# A nanobody against inorganic pyrophosphatase

The target was inorganic pyrophosphatase, the enzyme that splits pyrophosphate into phosphate. The site comprised a helical stretch near its N-terminus, with neighbouring loops and strands.

Target sequence: MENLFWSRLDQLIASSEIIIDRPKGSRHPRYPDFTYPLDYGYLTGTTTVDGHGVDVWQGSVEHRRLTAIACTVDIEKKDAEIKLIIGCTEEDIGIIEDFHNGPFQSAIIIRRE

Starting nanobody: QVQLQESGGGLVQAGGSLRLSCKASGISIKGLFLTWYRQAPGKERELVALIDDGIDIPTVDSVKGRFTISRDNVQNTVYLEMNNLKPEDTAVYYCNAVDIDTLRHYWGQGTQVTVSS

Co-folded model of the target and the binder:
Amino acid sequence: MENLFWSRLDQLIASSEIIIDRPKGSRHPRYPDFTYPLDYGYLTGTTTVDGHGVDVWQGSVEHRRLTAIACTVDIEKKDAEIKLIIGCTEEDIGIIEDFHNGPFQSAIIIRRE
Amino acid sequence: QVQLQESGGGLVQAGGSLRLSCKASGISIKGLFLTWYRQAPGKERELVALIDDGIDIPTVDSVKGRFTISRDNVQNTVYLEMNNLKPEDTAVYYCNAVDIDTLRHYWGQGTQVTVSS
């Protein structure tokens, strides 16, 4: 039986909609020399303390299955988050990991597979 | 053409019971995530109960122990059994189905439940 954590994430996704507000190739709002390497957005209908939805990376494959999460810590923003990794190849996941590892942010990837 | 059609709503006294049905056509509900939502006037739509393709059936705290979601894959129908109804349960109830592989949503048109004191 699969871990209930992953089943709960599937239920959260199923009760939400993905909105891509940072399409692949768009500029990063804080670091304008960087562009988003994949579609990035959030789940509608989810809430955080600041009113933002749960963040989502949407990769290059046609299915929309949840395959991993990125657990990020950002010492500039003073936050820790999970980011859903949906429809991503291993190459996409590597790109996401690199995106979230810089001077003020680090991430680990937890794979569902 | 995919359609979800709710039925079974109506006027009921507080403490009473209703059974809502949502009949699907044009798609099989087997393997879909099925959800009942409700929306009271002037409020946002809220999740009431969800049944996935497994055995895990989450319900919100306000209806816990009073409402039960179930599915009949042969009749292609999802149900919401509502017991011990309270005036605050008054809302339009919506059926929703989601294919988790594509994240496509299908919505019914809603059925009104009115609970009088």

Numbering runs sequentially along each chain, not by an antibody scheme. All structures and binding outcomes here came from computation, not measurement.

At the start, the binder's F33, L50, D52, P58, V98 and I100 lay along the target helix, around D10, Q11, I13 and A14. Binder D56 formed a salt bridge with target R8, while Y37 and H105 hydrogen-bonded to the backbone of target S15 and S16. Binder D101 and L103 reached the target loop around R64. Each mutant was made from the running best, initially this design, and compared with it.

## The helix face

With P58->Y + V98->F, predicted affinity rose. In CDR3, F98 touched target I13 as well as the A14 that valine had reached, plausibly because a ring covers more of this nonpolar patch. In CDR2, Y58 only grazed target R8 and Q11, whereas proline had rested on Q11. Binder D53 gained a salt bridge to target R65, while the polar bonds of binder D52 and D56 and the L103 contact with target I13 disappeared. Both mutations were carried forward, their shares of the gain unknown.

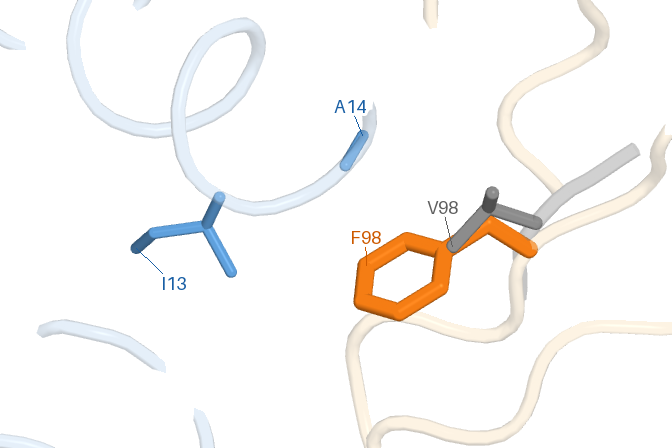
V98->F beside target I13 and A14, with the old side chain gray, the new one orange and target residues blue. Each close-up shows one of several predicted models, with close polar atoms joined by dashes; the discussion ignores those that don't recur across predictions.

Binding under L50->F + D53->G was predicted to be severely impaired, and the mutant could not be placed reliably on the target. Both positions lie in CDR2. Phenylalanine may have crowded target Q11, where leucine had fitted, and glycine removed the charge paired with target R65.

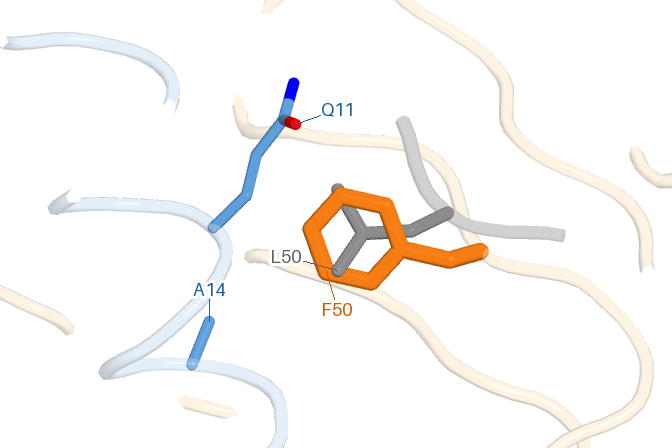
L50->F near target Q11 and A14.

For F33->S + D56->G, the computation gave much weaker binding, with no dependable pose. In CDR1, F33 had covered target D10, Q11 and A14, a surface too broad for serine. D56 had only brushed the helix, so the missing ring was the likelier cause, though it was not tested alone.

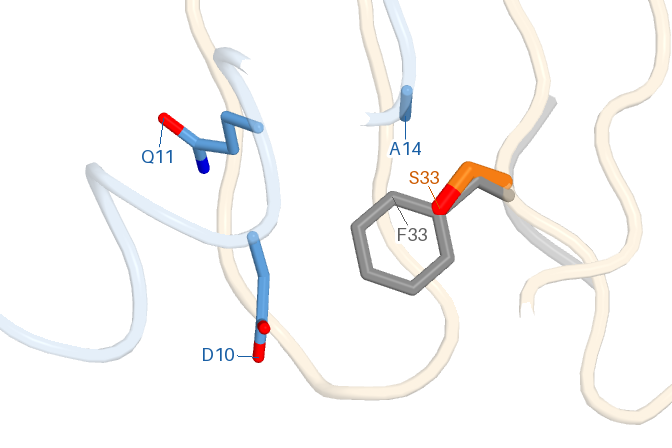
F33->S with target D10, Q11 and A14.

## CDR3 and the edge of the helix

Versus the running best, D56->A + L103->N was expected to bind far more weakly. Its placement was uncertain. Alanine cost little contact, but L103 in CDR3 had leaned on target I18 and R64, and a polar amide probably suited that spot poorly.

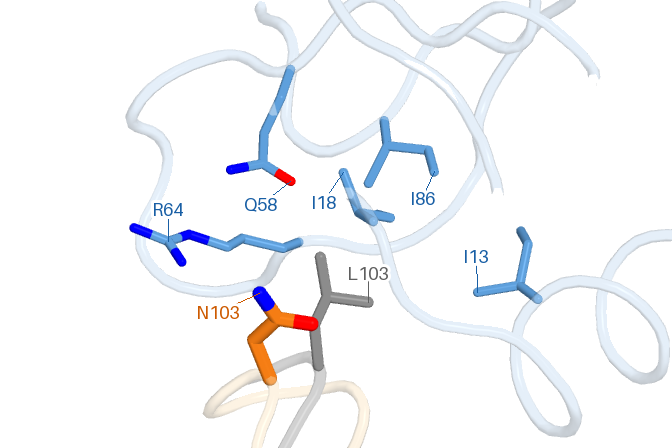
L103->N, laid onto the earlier pose, with target I13, I18, Q58, R64 and I86.

F98->L + L103->S sharply lowered predicted affinity and left no trustworthy pose. Leucine offered less surface to target I13 and A14, and serine withdrew a hydrophobic group from target I18. Either loss could have loosened CDR3.

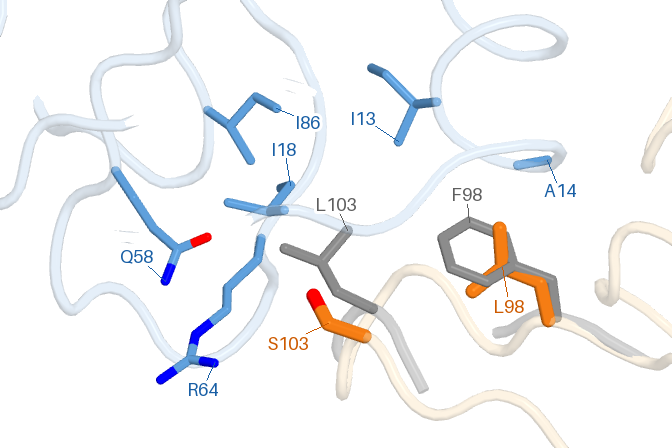
L103->S and F98->L, laid onto the earlier pose, near target I13, A14, I18 and R64.

When the binder carried D56->L + I100->Y, its predicted affinity climbed steeply. L56 settled against target L4, a nonpolar partner that aspartate had hardly reached. Y100 kept isoleucine's contacts with target D10 and R65, added I13, and hydrogen-bonded to D10 and the backbone of L66. Tyrosine seemed well suited to this junction of helix and loop, offering both a ring and a hydroxyl. The pair became part of the running best.

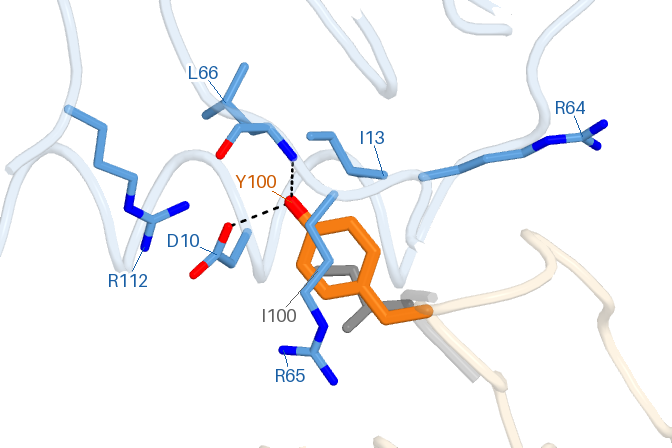
I100->Y among target D10, I13, R65 and L66.

## Around the CDR loops

Modelled binding under S28->T + L34->M was about the same. Neither CDR1 position touched the target consistently, before or after, and these conservative mutations were not kept.

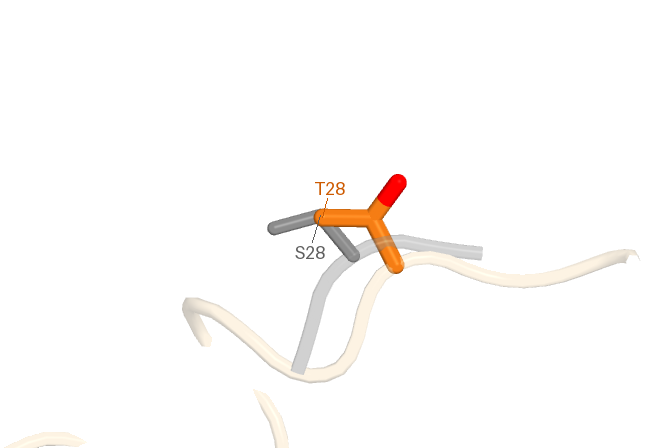
S28->T, with no target residue close enough to draw.

For L56->F + I57->F + L103->F, computed binding was far weaker, and no pose was convincing. L56 had met target L4, I57 had skimmed R8 and Q11, and L103 had nestled against I18, R64 and I86. The rings preserved hydrophobicity, so their bulk or shape was the probable obstacle.

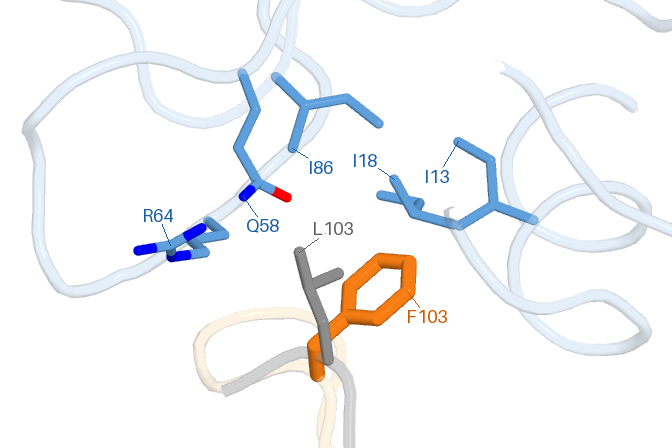
L103->F near target I18, R64 and I86.

Against the running best, G54->D + I55->G + T102->I was predicted to be the stronger binder. None of these positions held a steady target contact in either design. However, binder L56 and I57 gained backbone hydrogen bonds to target Q11 and R8, respectively. Moving the glycine may have let CDR2 bend differently, although a contribution from I102 in CDR3 could not be excluded. All three were carried forward.

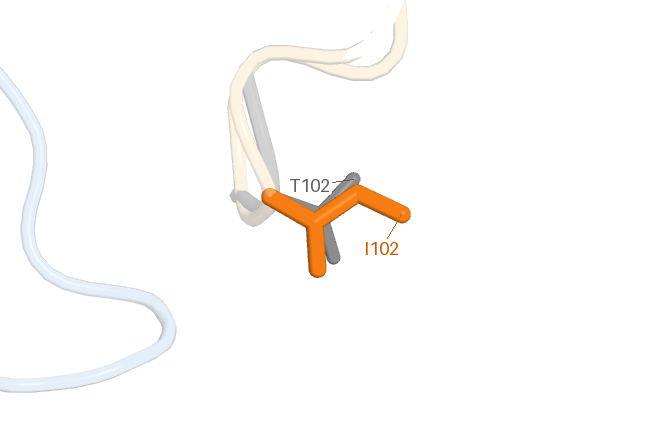
T102->I, with no target residue within drawing range.

## Contacts along the helix

L50->I + L56->A + F98->M reduced predicted affinity. I50 still met target Q11, but A56 lost both target L4 and the backbone bond to Q11, and M98 kept target A14 without I13. Binder D52 regained its hydrogen bond to Q11, which apparently did not make up for those losses.

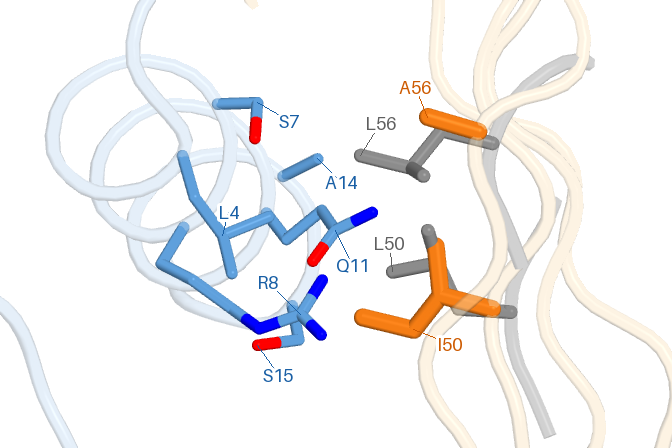
L50->I and L56->A near target L4, R8 and Q11.

With L56->D + Y100->L, predicted affinity fell steeply. Aspartate gave up target L4 and the backbone bond to Q11. L100 still touched target D10, I13 and R65 but could not form tyrosine's hydrogen bonds, suggesting that packing alone was insufficient. Binder I57 also lost its bond to target R8, and D101 its hold on target H63.

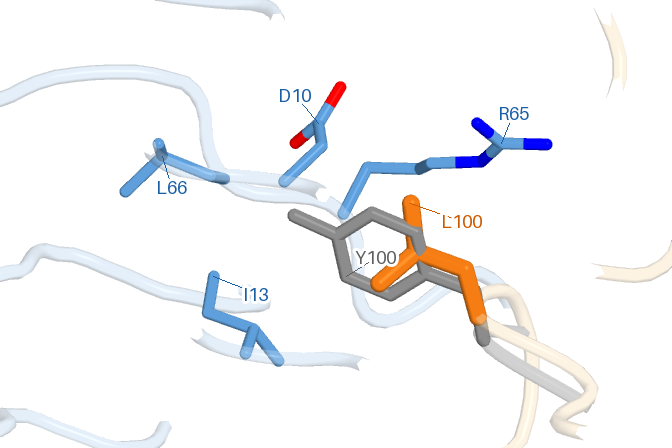
Y100->L with target D10, I13, R65 and L66.

Binding under D52->Q + Y58->T was predicted to be impaired. Q52 hydrogen-bonded to target Q11, which aspartate had scarcely touched, and T58 bonded to R8 and Q11 in place of tyrosine's packing on R8. Meanwhile, binder F33 lost Q11, and L56 lost L4 and its backbone bond. New hydrogen bonds need not help if neighbouring contacts give way.

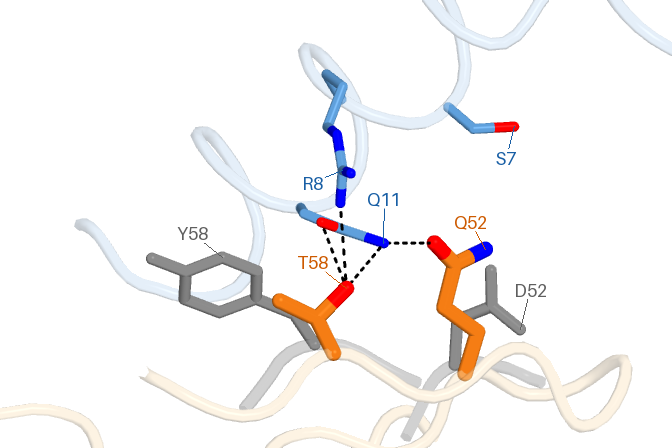
Y58->T and D52->Q beside target S7, R8 and Q11.

For Y58->R + F98->L + D101->E, the computation indicated much weaker binding and no reliable placement. Arginine put a positive charge where tyrosine had lain against target R8, and leucine replaced the ring on I13 and A14. Glutamate lengthened a residue that had paired with target R65 and bonded backbone to backbone with H63. Any of these could have been responsible.

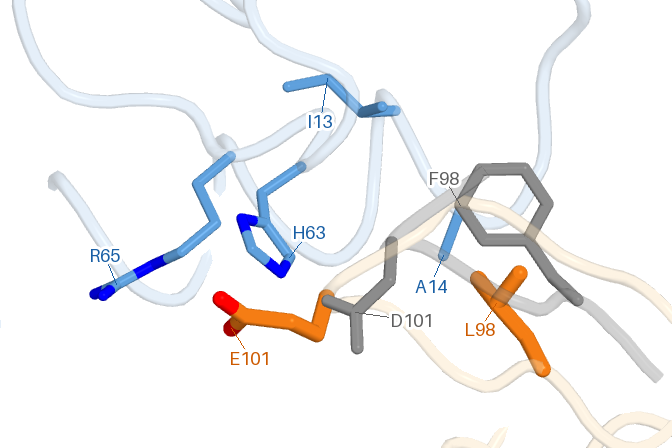
D101->E and F98->L near target I13, A14, H63 and R65.

## Where the helix meets the loops

Compared with the running best, F33->Y + D52->F + Y100->F was expected to be a far weaker binder. Its pose was unresolved. The mutations added a hydroxyl to the ring on the helix, put bulk beside target Q11, and removed the hydroxyl that had bonded near target D10 and L66. The last fitted a role for tyrosine's hydrogen bonds without isolating it.

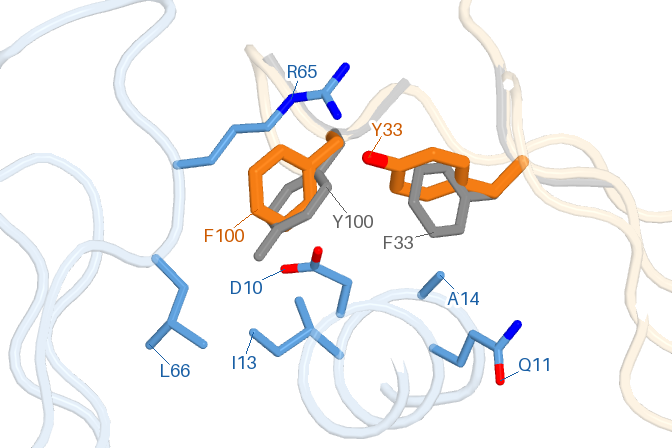
Y100->F and F33->Y, laid onto the earlier pose, around target D10, Q11, A14 and L66.

Y58->F + H105->T greatly weakened predicted affinity, again without a credible pose. F58 retained the ring that had met target R8, so the suspicion fell more on threonine, perhaps too short to replace the bond from H105 in CDR3 to the backbone of target S16.

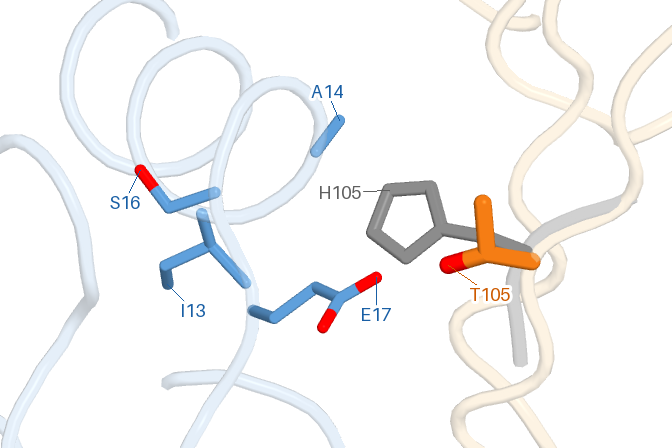
H105->T, laid onto the earlier pose, near target A14, S16 and E17.

When the binder carried L56->I + Y100->V, predicted affinity dropped sharply. I56 preserved leucine's contacts, whereas V100 lost tyrosine's hydrogen bonds and touched only target D10, pointing to position 100 as the cause. Binder D53, I57 and D101 also lost polar bonds, despite new contacts from D52, I102 and H105.

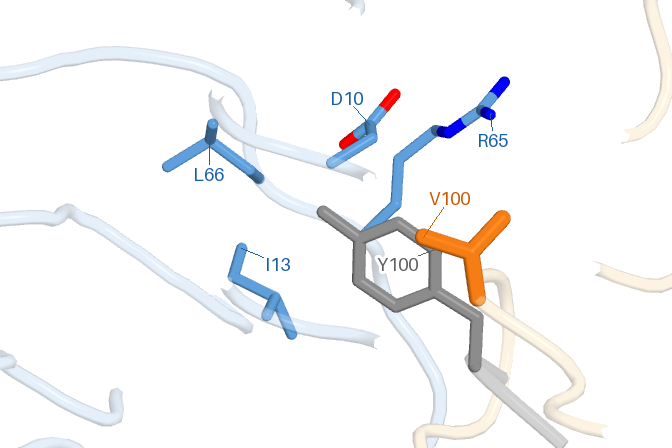
Y100->V with target D10, I13, R65 and L66.

Modelled binding under L56->I + Y100->I + L103->I was weaker. I56 kept its backbone bond but lost target L4. I100 retained target D10 and R65, without I13 or the hydrogen bonds. I103 held target I18 but traded Q58 and I86 for R64, and binder D101 left target H63. The contacts did not clearly explain why this decline was milder than with L100.

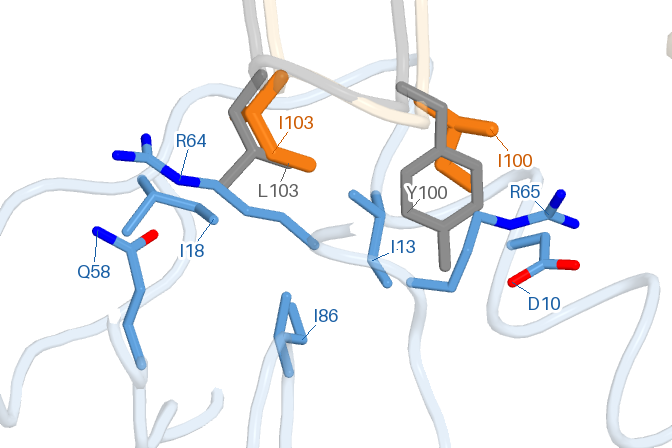
Y100->I and L103->I near target D10, I18, R64 and R65.

## What the target wants

The overall best combined G54->D + I55->G + D56->L + P58->Y + V98->F + I100->Y + T102->I. It had a confidently modelled interface and was predicted to bind far better than the start.

Final sequence: QVQLQESGGGLVQAGGSLRLSCKASGISIKGLFLTWYRQAPGKERELVALIDDDGLIYTVDSVKGRFTISRDNVQNTVYLEMNNLKPEDTAVYYCNAFDYDILRHYWGQGTQVTVSS

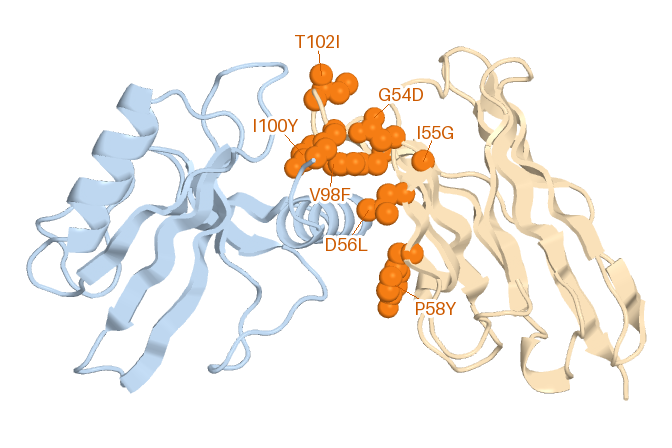
The final complex, with the target pale blue, the binder pale orange and mutated side chains as orange spheres.

Since mutations always came in groups, single-position preferences remain inferences. The predictions favored covering the target helix with binder rings: F33 over D10, Q11 and A14, F98 over I13 and A14, and Y58 against R8. They favored tyrosine at binder position 100, bonding to target D10 and L66, and leucines at 50, 56 and 103, facing target Q11, L4 and the I18 patch.

Around this core, the favored design placed binder D53 and D101 by target R65, let Y37 and H105 bond to the target backbone, and brought the CDR2 backbone to target R8 and Q11. The predictions argued against replacing Y100, shrinking F33 or F98, putting polar residues at binder positions 56 or 103, and adding rings where leucine already fitted.